The starting design was a 69-residue helical minibinder, modelled against a stress-response A/B barrel domain-containing protein from Acetobacter.

Target sequence: MKLKSRVARLVLSASFASLAAFGMSARPVLAAPALSKAAQQVRNEAHITGAARFTAPDFKPGLVRHMVMFRFNPHTTQAERNEVAKRFIALRHLSHRPDGSAPVLSIETGPQISGENADIGLEQAYLVTFRSEGDRNFYVGRPVVSDPRYFDPAHDAFKAFAAPYLEKVVVFDFPVRQAGSTEHHTELLNVQPLHFAVKGRPTNTQTTGCCSHIAKILP

Starting binder sequence: MSSEERVDEIAELLRKALESADNKEERKEYFEQISELVKDASDDEFDQVYQRAAREDPDLYEVYLILII

A model of the two together, with the target as the first chain:
């Protein structure tokens, strides 16, 4: 009697384990595959808004940072890495709209120097700054915007050049909501040098009137 | 070239690029061929290439990300 009850418990335990294992759907692997929440939102916005407005320089104005990090293919030489960096930085001047205006405000780059071992092998970072989401959208182009009237051919050509040298790319885009004020960050936002840097308060070569009023308003 | 044919060819070239990681000249040639094909690719075609790569092989998905970034 007691022996049978112990065996029955063992069998039930095995049955539960089997049912649990059987109940697990085959992972749709990493089907996660599909699109992240952010990617879905941006693509939906592009579709609803239409490419012309979505890529316009005044579409959602405000500073946007585009962080790009590379892990190189193991056979990529230092000279090849240097050429990738050179061409990436050159986009500051090569990227332009059909009217000649530049979507890119600045590009900064540097090698990986974190000792925390939380870098997943990422070796080189690029920080691209835009004045609006529209400028970011024009620069990024495909796959979000595939109409060639509405994306940057220079960035597109850079992607084609760089691809053979890369093993992994990570991208993180963010609008600047809050700044932990530094000399460098302040210069980029440079709201006051001659005028606002953010959203078209140029350092005002036109100190015409706006400076006195602005000074009264800005604490 | 039909939309399905373009997607198939891009996916095949991505697989060849993955398999040629140790051969820089072959890898460059495959990415150059992909670059020509994607000039005419629509958003829907990119999404199909993405979904095929993501479904078939995690390593192929990583090569796809390199293409689009």
């Amino acid at each position: 009697m007691k022996l049978k009850s112990r065996v029955a418990r063992l069998v039930l335990s095995a049955s539960f384990a089997s049912l649990a294992a059987f109940g697990m759907s085959a992972r749709p692997v990493l089907a996660a595959p599909a699109l992240s929440k952010a990617a879905q939102q941006v693509r939906n916005e592009a579709h609803i808004t239409g490419a012309a407005r979505f890529t316009a320089p005044d579409f959602k104005p405000g500073l946007v940072r585009h962080m790009v990090m590379f892990r190189f293919n193991p056979h990529t030489t230092q000279a090849e890495r240097n050429e990738v960096a050179k061409r990436f930085i050159a986009l500051r001047h090569l990227s332009h709209r059909p009217d000649g205006s530049a979507p890119v405000l600045s590009i900064e780059t540097g090698p990986q120097i974190s000792g925390e071992n939380a870098d997943i092998g990422l070796e080189q970072a690029y920080l691209v700054t835009f004045r609006s989401e529209g400028d970011r959208n024009f620069y990024v182009g495909r796959p979000v915007v595939s109409d060639p009237r509405y994306f940057d051919p220079a960035h597109d050509a850079f992607k084609a050049f760089a691809a053979p040298y890369l093993e992994k790319v990570v991208v993180f885009d963010f609008p600047v909501r809050q700044a932990g004020s530094t000399e460098h960050h302040t210069e980029l936002l440079n709201v006051q040098p001659l005028h606002f840097a953010v959203k078209g308060r140029p350092t005002n070569t036109q100190t015409t009137g706006c400076c006195s009023h602005i000074a009264k308003i800005l604490p | 070239m039909s939309s399905e044919e373009r997607v198939d060819e891009i996916a095949e070239l991505l697989r060849k690029a993955l398999e040629s990681a140790d051969n820089k000249e072959e890898r460059k040639e495959y990415f150059e061929q992909i670059s020509e094909l994607v000039k005419d690719a629509s958003d829907d075609e990119f999404d199909q290439v993405y979904q095929r790569a993501a479904r078939e092989d995690p390593d192929l998905y990583e090569v796809y990300l390199i293409l689009i970034i």

All the structures and binding effects described here were predicted by computation, and none was measured in a laboratory.

The binder's second helix lay against the target helix carrying Ala163 and Pro164, with binder Arg27 hydrogen-bonded to the target backbone and binder Lys24 reaching across to the target's His75 and Glu80. The third helix met two target loops, one around Pro33 and the other running from Arg142 to Ser146. The fourth helix and the tail sat against the target strand that includes Glu167, Lys168 and Val169.

## Step 1: S35F

Binder Ser35, in the second helix, only grazed target Ala160. With S35F, the binder was predicted to hold the target more tightly.

The new ring packed against Lys159, Ala160 and Ala163 of the target helix. Small alanines and the aliphatic stem of a lysine make a good seat for an aromatic ring, so the gain probably came from covering nonpolar surface that serine had left open. The swap was carried forward.

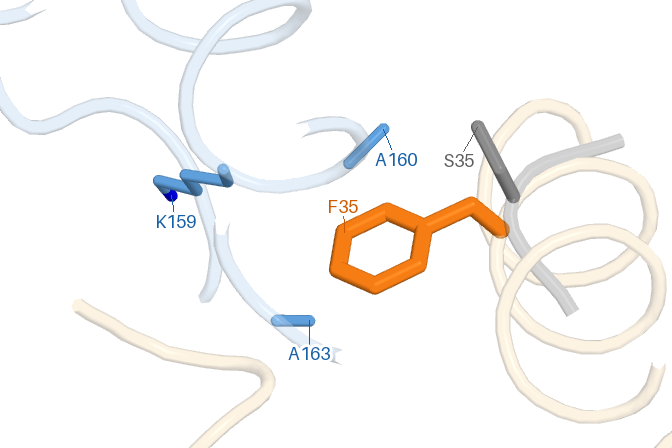
S35F beside target Lys159, Ala160 and Ala163, with the old side chain in gray, the new one in orange and the target's residues in blue. The close-ups each come from a single predicted structure, whose polar contacts are dashed; the text counts only contacts that most of the models share.

## Step 2: K39N

One turn along, binder Lys39 made glancing contact with target Arg142. Set against the best design so far, K39N came out as a tie in predicted binding.

The asparagine brushed target Arg142 and Asp156, and elsewhere binder Ala54 settled against target Ala32. Neither side chain at position 39 engaged firmly, which may explain the tie. Lysine stayed.

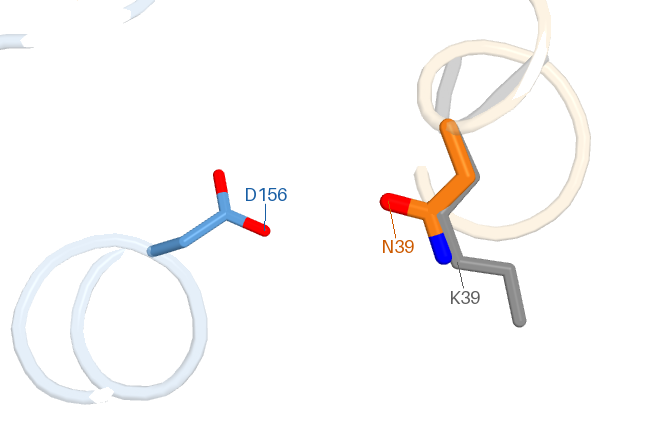
K39N, shown with target Asp156.

## Step 3: Y64M

Binder Tyr64, in the fourth helix, had no lasting contact with the target. The computed outcome of Y64M was flat for binding.

Methionine found no steady partner either, so the position seemed to lie outside the working interface. The swap was not kept.

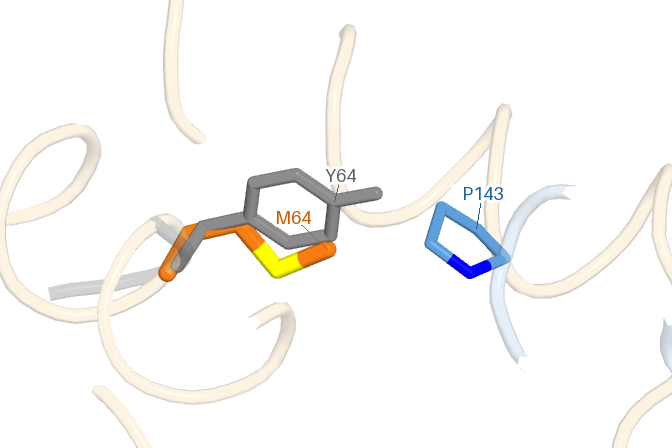
Y64M, shown with target Pro143.

## Step 4: R27M/K28Y

Binder Arg27 and Lys28, in the second helix, both rested on target Pro164. The arginine hydrogen-bonded to the backbone of target Pro164 and Leu166, and the lysine packed against and hydrogen-bonded to target Tyr165. With R27M/K28Y, the binder was predicted to hold the target far more loosely.

The variant could not be placed reliably on the target, so its contacts are unknown. Arginine suits the exposed carbonyls at the end of a helix, and a methionine side chain cannot donate those hydrogen bonds. That loss is a plausible cause, though the bulky tyrosine could also have been responsible. Both swaps were dropped.

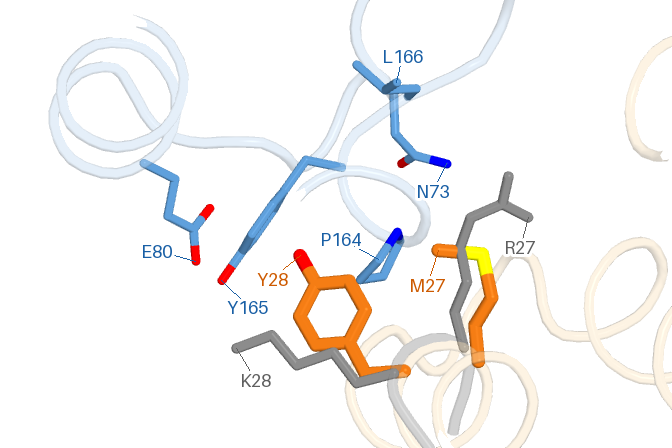
R27M/K28Y laid onto the earlier design's pose, with target Asn73, Glu80, Pro164, Tyr165 and Leu166.

## Step 5: K28E/Q51N

This step reversed the charge of binder Lys28, the partner of target Pro164 and Tyr165, and shortened binder Gln51, a third-helix residue with no stable contact. In predicted binding, the advantage went to the best design so far.

Glu28 still lay on target Pro164, but it lost target Tyr165 and brought a negative charge close to target Glu80. Asn51 remained out of contact. Repulsion and lost contacts at position 28 are the likelier explanation, although the swaps were not separated. Neither was kept.

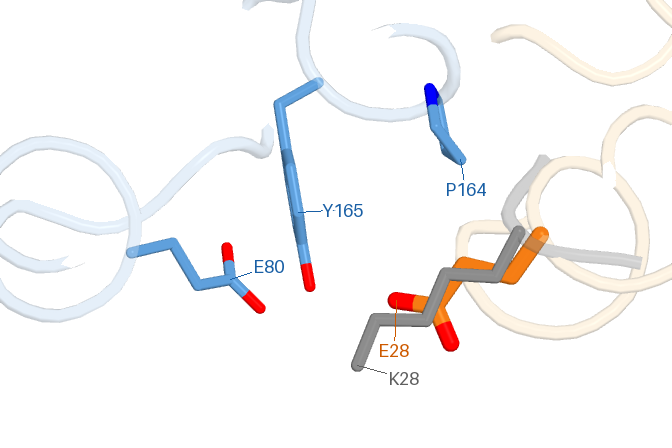
K28E among target Glu80, Pro164 and Tyr165.

## Step 6: D43T/E62D

Binder Asp43, at the start of the third helix, hydrogen-bonded to target Ser146, while binder Glu62, in the fourth, formed a salt bridge with target Lys168. Computed against the best design so far, D43T/E62D was strongly positive for binding.

Thr43 packed against the target's Arg43 and hydrogen-bonded to the backbone of target Pro143. Asp62 kept the salt bridge on a shorter side chain, and binder Arg55 picked up target Leu30. Threonine, offering both a methyl and a hydroxyl, may have fitted this spot more snugly, but the shorter acid could also have contributed. Both swaps were carried forward.

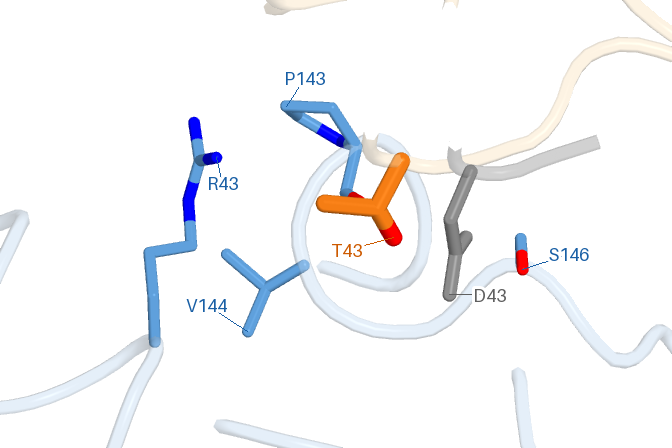
D43T with target Arg43, Pro143, Val144 and Ser146.

## Step 7: A21S

Binder Ala21, in the loop before the second helix, skimmed target Asn73 and His75. With A21S, the binder was expected to bind much like the best design so far.

Serine made the same faint contacts, its hydroxyl apparently finding nothing useful to do. Alanine remained.

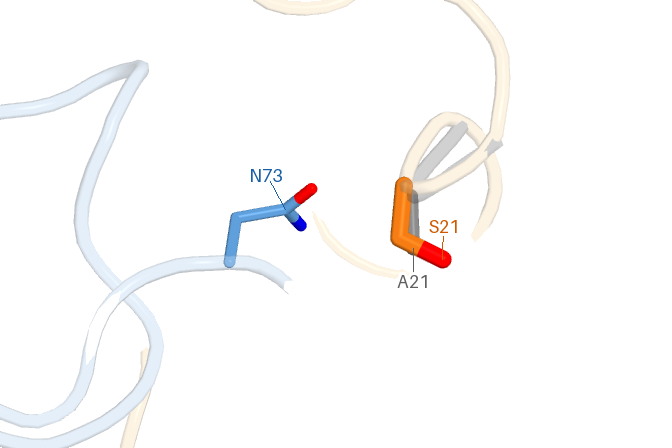
A21S beside target Asn73.

## Step 8: K24M/I69F

Binder Lys24, early in the second helix, lay against target His75, hydrogen-bonded to its backbone and formed a salt bridge with target Glu80. The binder's terminal Ile69 touched target Phe70 and Val169, with a backbone hydrogen bond to target His155. Between K24M/I69F and the best design so far, the predicted advantage in binding went to the variant.

Met24 gave up the polar links and nestled against target His75, Pro164 and Tyr165. Phe69 kept the backbone bond and packed among target Val68, Phe70, Phe158, Lys159, Leu166 and Val169. Elsewhere, the backbone of binder Ala21 gained a hydrogen bond to target Asn73, while binder Asp22 lost its bond to target His75 and binder Arg55 left target Leu30.

Fuller occupation of the hydrophobic pocket between the target's sheet and helix is an attractive explanation, but its share cannot be separated from the methionine's. Both swaps were carried forward.

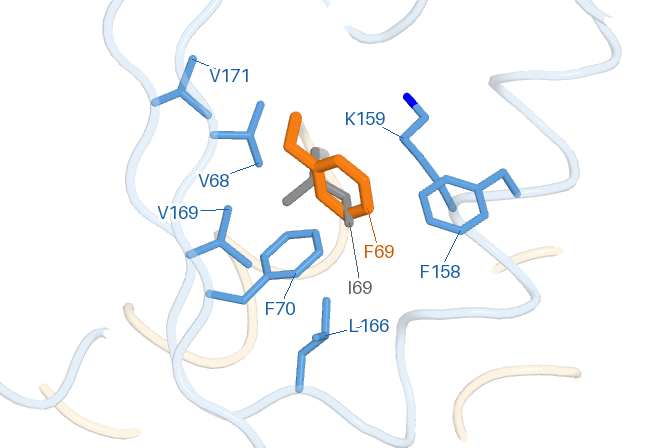
I69F among target Val68, Phe70, Phe158, Lys159, Leu166, Val169 and Val171.

## Step 9: A21S/K39D

By now binder Ala21 and Lys39 were hydrogen-bonding through their backbones, to target Asn73 and Arg142 respectively. The computed effect of A21S/K39D on binding was neutral.

Both backbone bonds survived. Ser21 added a hydrogen bond to target Asn73, and Asp39 formed a salt bridge with target Arg142 but also sat near target Asp156. Attraction and repulsion may have cancelled, and exposed polar bonds often gain little over bonds to water. The pair was not adopted.

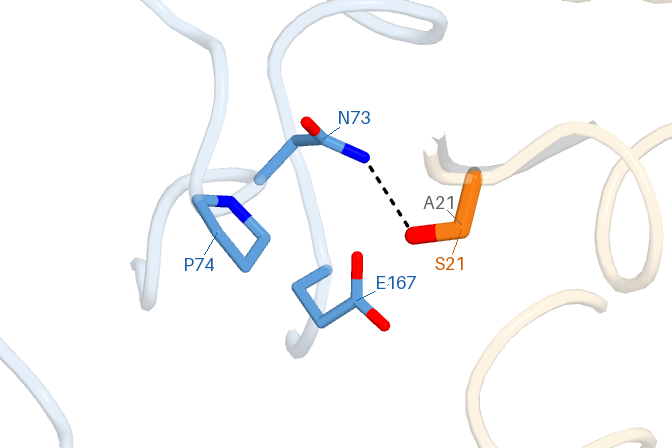
A21S with target Asn73, Pro74 and Glu167.

## Step 10: S42P/L67F

Binder Ser42, in the loop before the third helix, lightly touched target Ser146, and binder Leu67, at the end of the fourth, just reached target Lys159. With S42P/L67F, modelled binding was much looser.

Pro42 still grazed target Ser146, while Phe67 had no steady contact. The binder's tail suffered: Ile68 came off target Pro143, and Phe69 lost target Val68 and its bond to target His155. Leu67 may have helped position the tail, though proline could also have strained the loop. Both swaps were discarded.

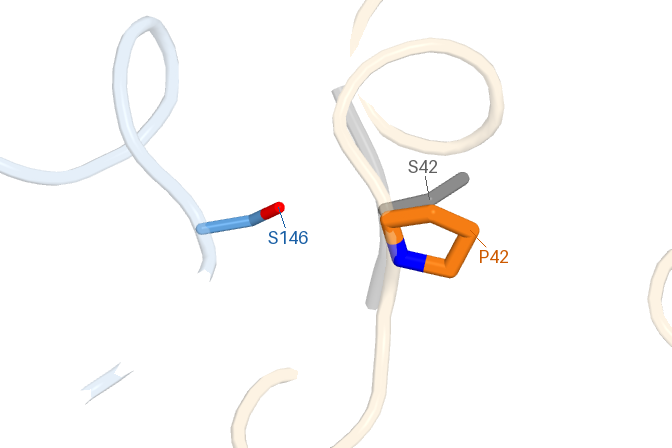
S42P beside target Ser146.

## Step 11: A54Y/L67E

Binder Ala54, in the third helix, had marginal contact with target Ala32, as binder Leu67 did with target Lys159. Against A54Y/L67E, the best design so far held a large advantage in predicted binding.

Tyr54 lay against target Ala32 and Pro33, but Glu67 found no partner, binder Arg55 lost target Ala32, and binder Phe69 again lost target Val68. Two very different replacements of Leu67 had now coincided with a disturbed tail, which suggests a supporting role for the leucine, although each came with a second swap. Neither change was kept.

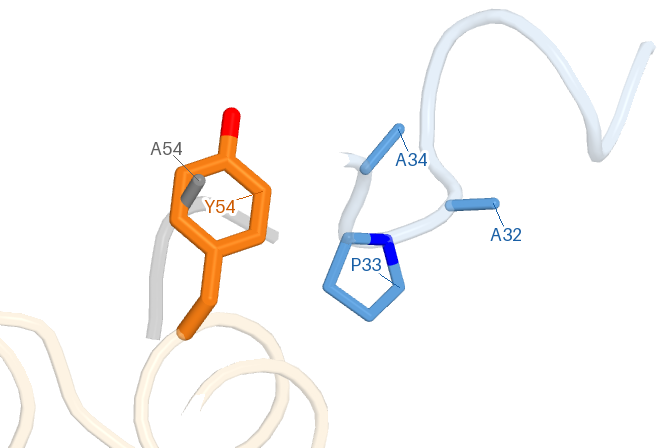
A54Y with target Ala32, Pro33 and Ala34.

## Step 12: D22G/S42D

Both swaps fell in binder loops, where Asp22 leaned on target His75 and Ser42 skimmed target Ser146. For D22G/S42D, computed binding stayed essentially flat.

Gly22 kept only a trace of the histidine contact, and Asp42 engaged no more than serine had. These peripheral contacts probably contributed little, and the earlier residues stayed.

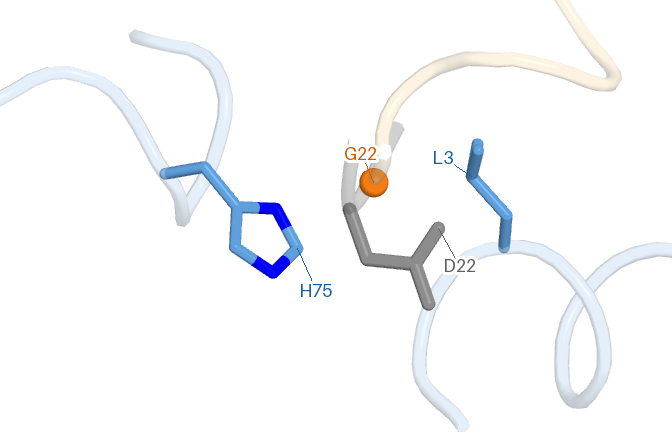
D22G, shown with target Leu3 and His75.

## Step 13: A21S/P58D

Binder Ala21 had its backbone bond to target Asn73. Binder Pro58, in the fourth helix, had initially touched target Leu30 but no longer had a regular partner. With A21S/P58D, the binder was predicted to hold the target about as tightly as before.

Ser21 preserved the backbone bond, Asp58 came just within reach of target Arg6 and Arg9, and binder Met24 gained contact with target Asn73. The opposite charges were presumably too loosely associated to matter. The swaps were left behind.

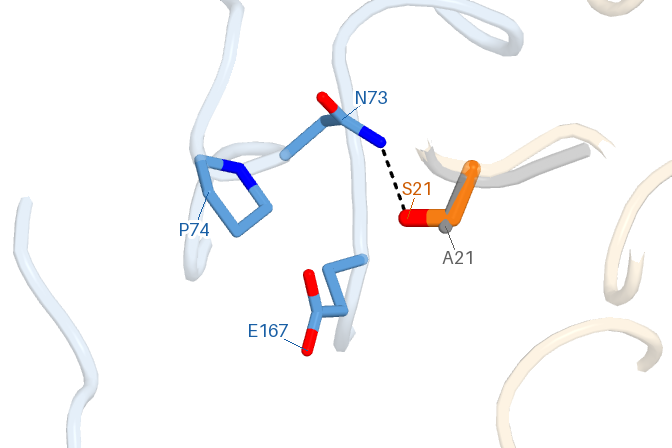
A21S near target Asn73, Pro74 and Glu167.

## Step 14: Q51A

Binder Gln51, in the third helix, now brushed target Ala32 and Pro33. Q51A and the best design so far were level in predicted binding.

Alanine made the same light contacts, suggesting that the glutamine's amide added little. The swap was not carried forward.

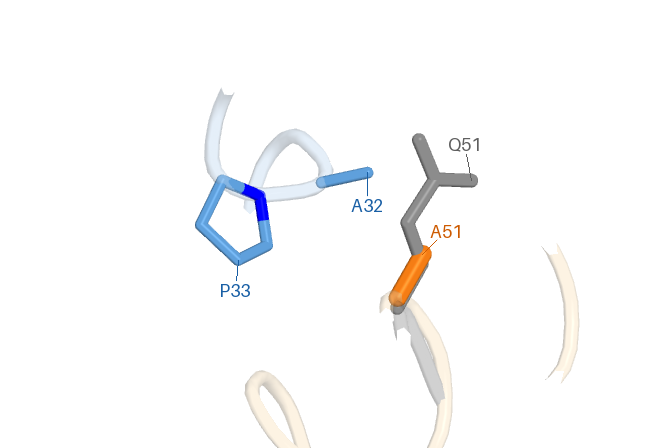
Q51A beside target Ala32 and Pro33.

## Step 15: S42R/T43E

Binder Ser42 lay at the edge of target Ser146, while binder Thr43 packed against target Arg43 and bonded to the backbone of target Pro143. The computed outcome for S42R/T43E was no clear change in binding.

Arg42 stayed peripheral. Glu43 gave up the backbone bond but still packed against target Arg43, adding a salt bridge to it and a hydrogen bond to target His47. Binder Arg55 lost target Ala32. One set of interactions seems to have replaced another, which argues against simple removal of negative charge as the reason for the gain in step 6. The pair was not kept.

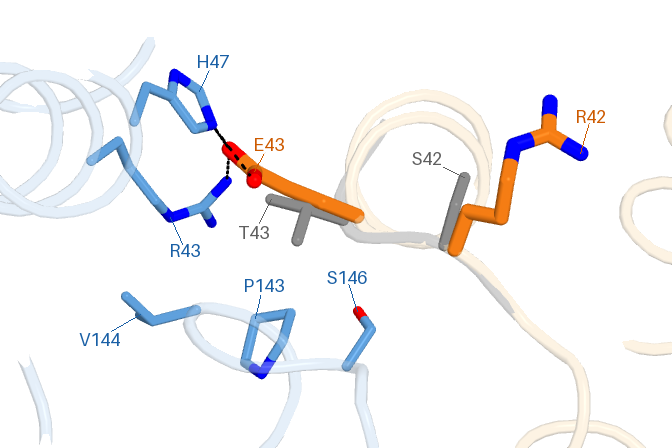
S42R/T43E with target Arg43, His47, Pro143, Val144 and Ser146.

## The resulting design

The best design overall carried K24M/S35F/D43T/E62D/I69F. It was predicted to bind far better than the starting design, and its interface was modelled with confidence.

Final binder sequence: MSSEERVDEIAELLRKALESADNMEERKEYFEQIFELVKDASTDEFDQVYQRAAREDPDLYDVYLILIF

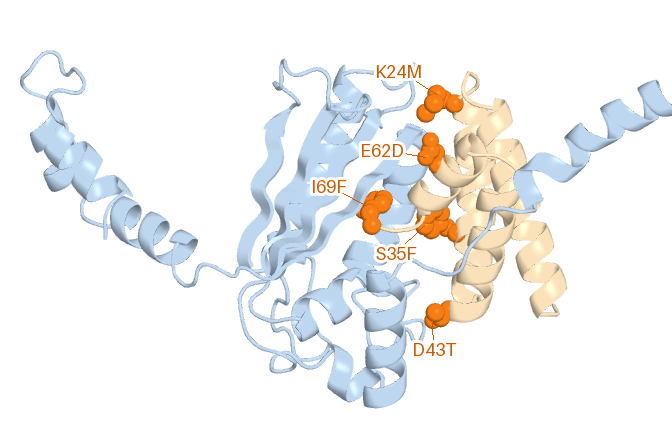
The whole final complex, with the target in pale blue, the binder in pale orange and the side chains that differ from the start as orange spheres.

## What this target wants from a binder

The predictions favor nonpolar coverage of the target helix around Lys159 to Tyr165 and of the pocket beside it. Phenylalanine at binder position 35 has the cleanest support, since it helped on its own. Binder Phe31 and Ile66 also covered this region but were never varied, while Met24 and the pocket-filling Phe69 were favored as a pair.

Around that core, the models favor keeping binder Arg27 and Lys28 as hydrogen-bond donors at the end of the target helix, and an acid at position 62 facing target Lys168. Binder position 43 appears to suit a side chain that both packs against target Arg43 and makes a polar bond, as threonine and glutamate did.

The predictions argue against replacing binder Arg27 and Lys28 together and, more tentatively, against putting an acid near target Glu80 or disturbing binder Leu67. Proline at binder position 42 and tyrosine at 54 remain suspect, since each appeared only alongside a Leu67 swap. The changes tried at binder positions 21, 22, 39, 51, 58 and 64 left predicted binding about where it was, even when they added a hydrogen bond or a salt bridge.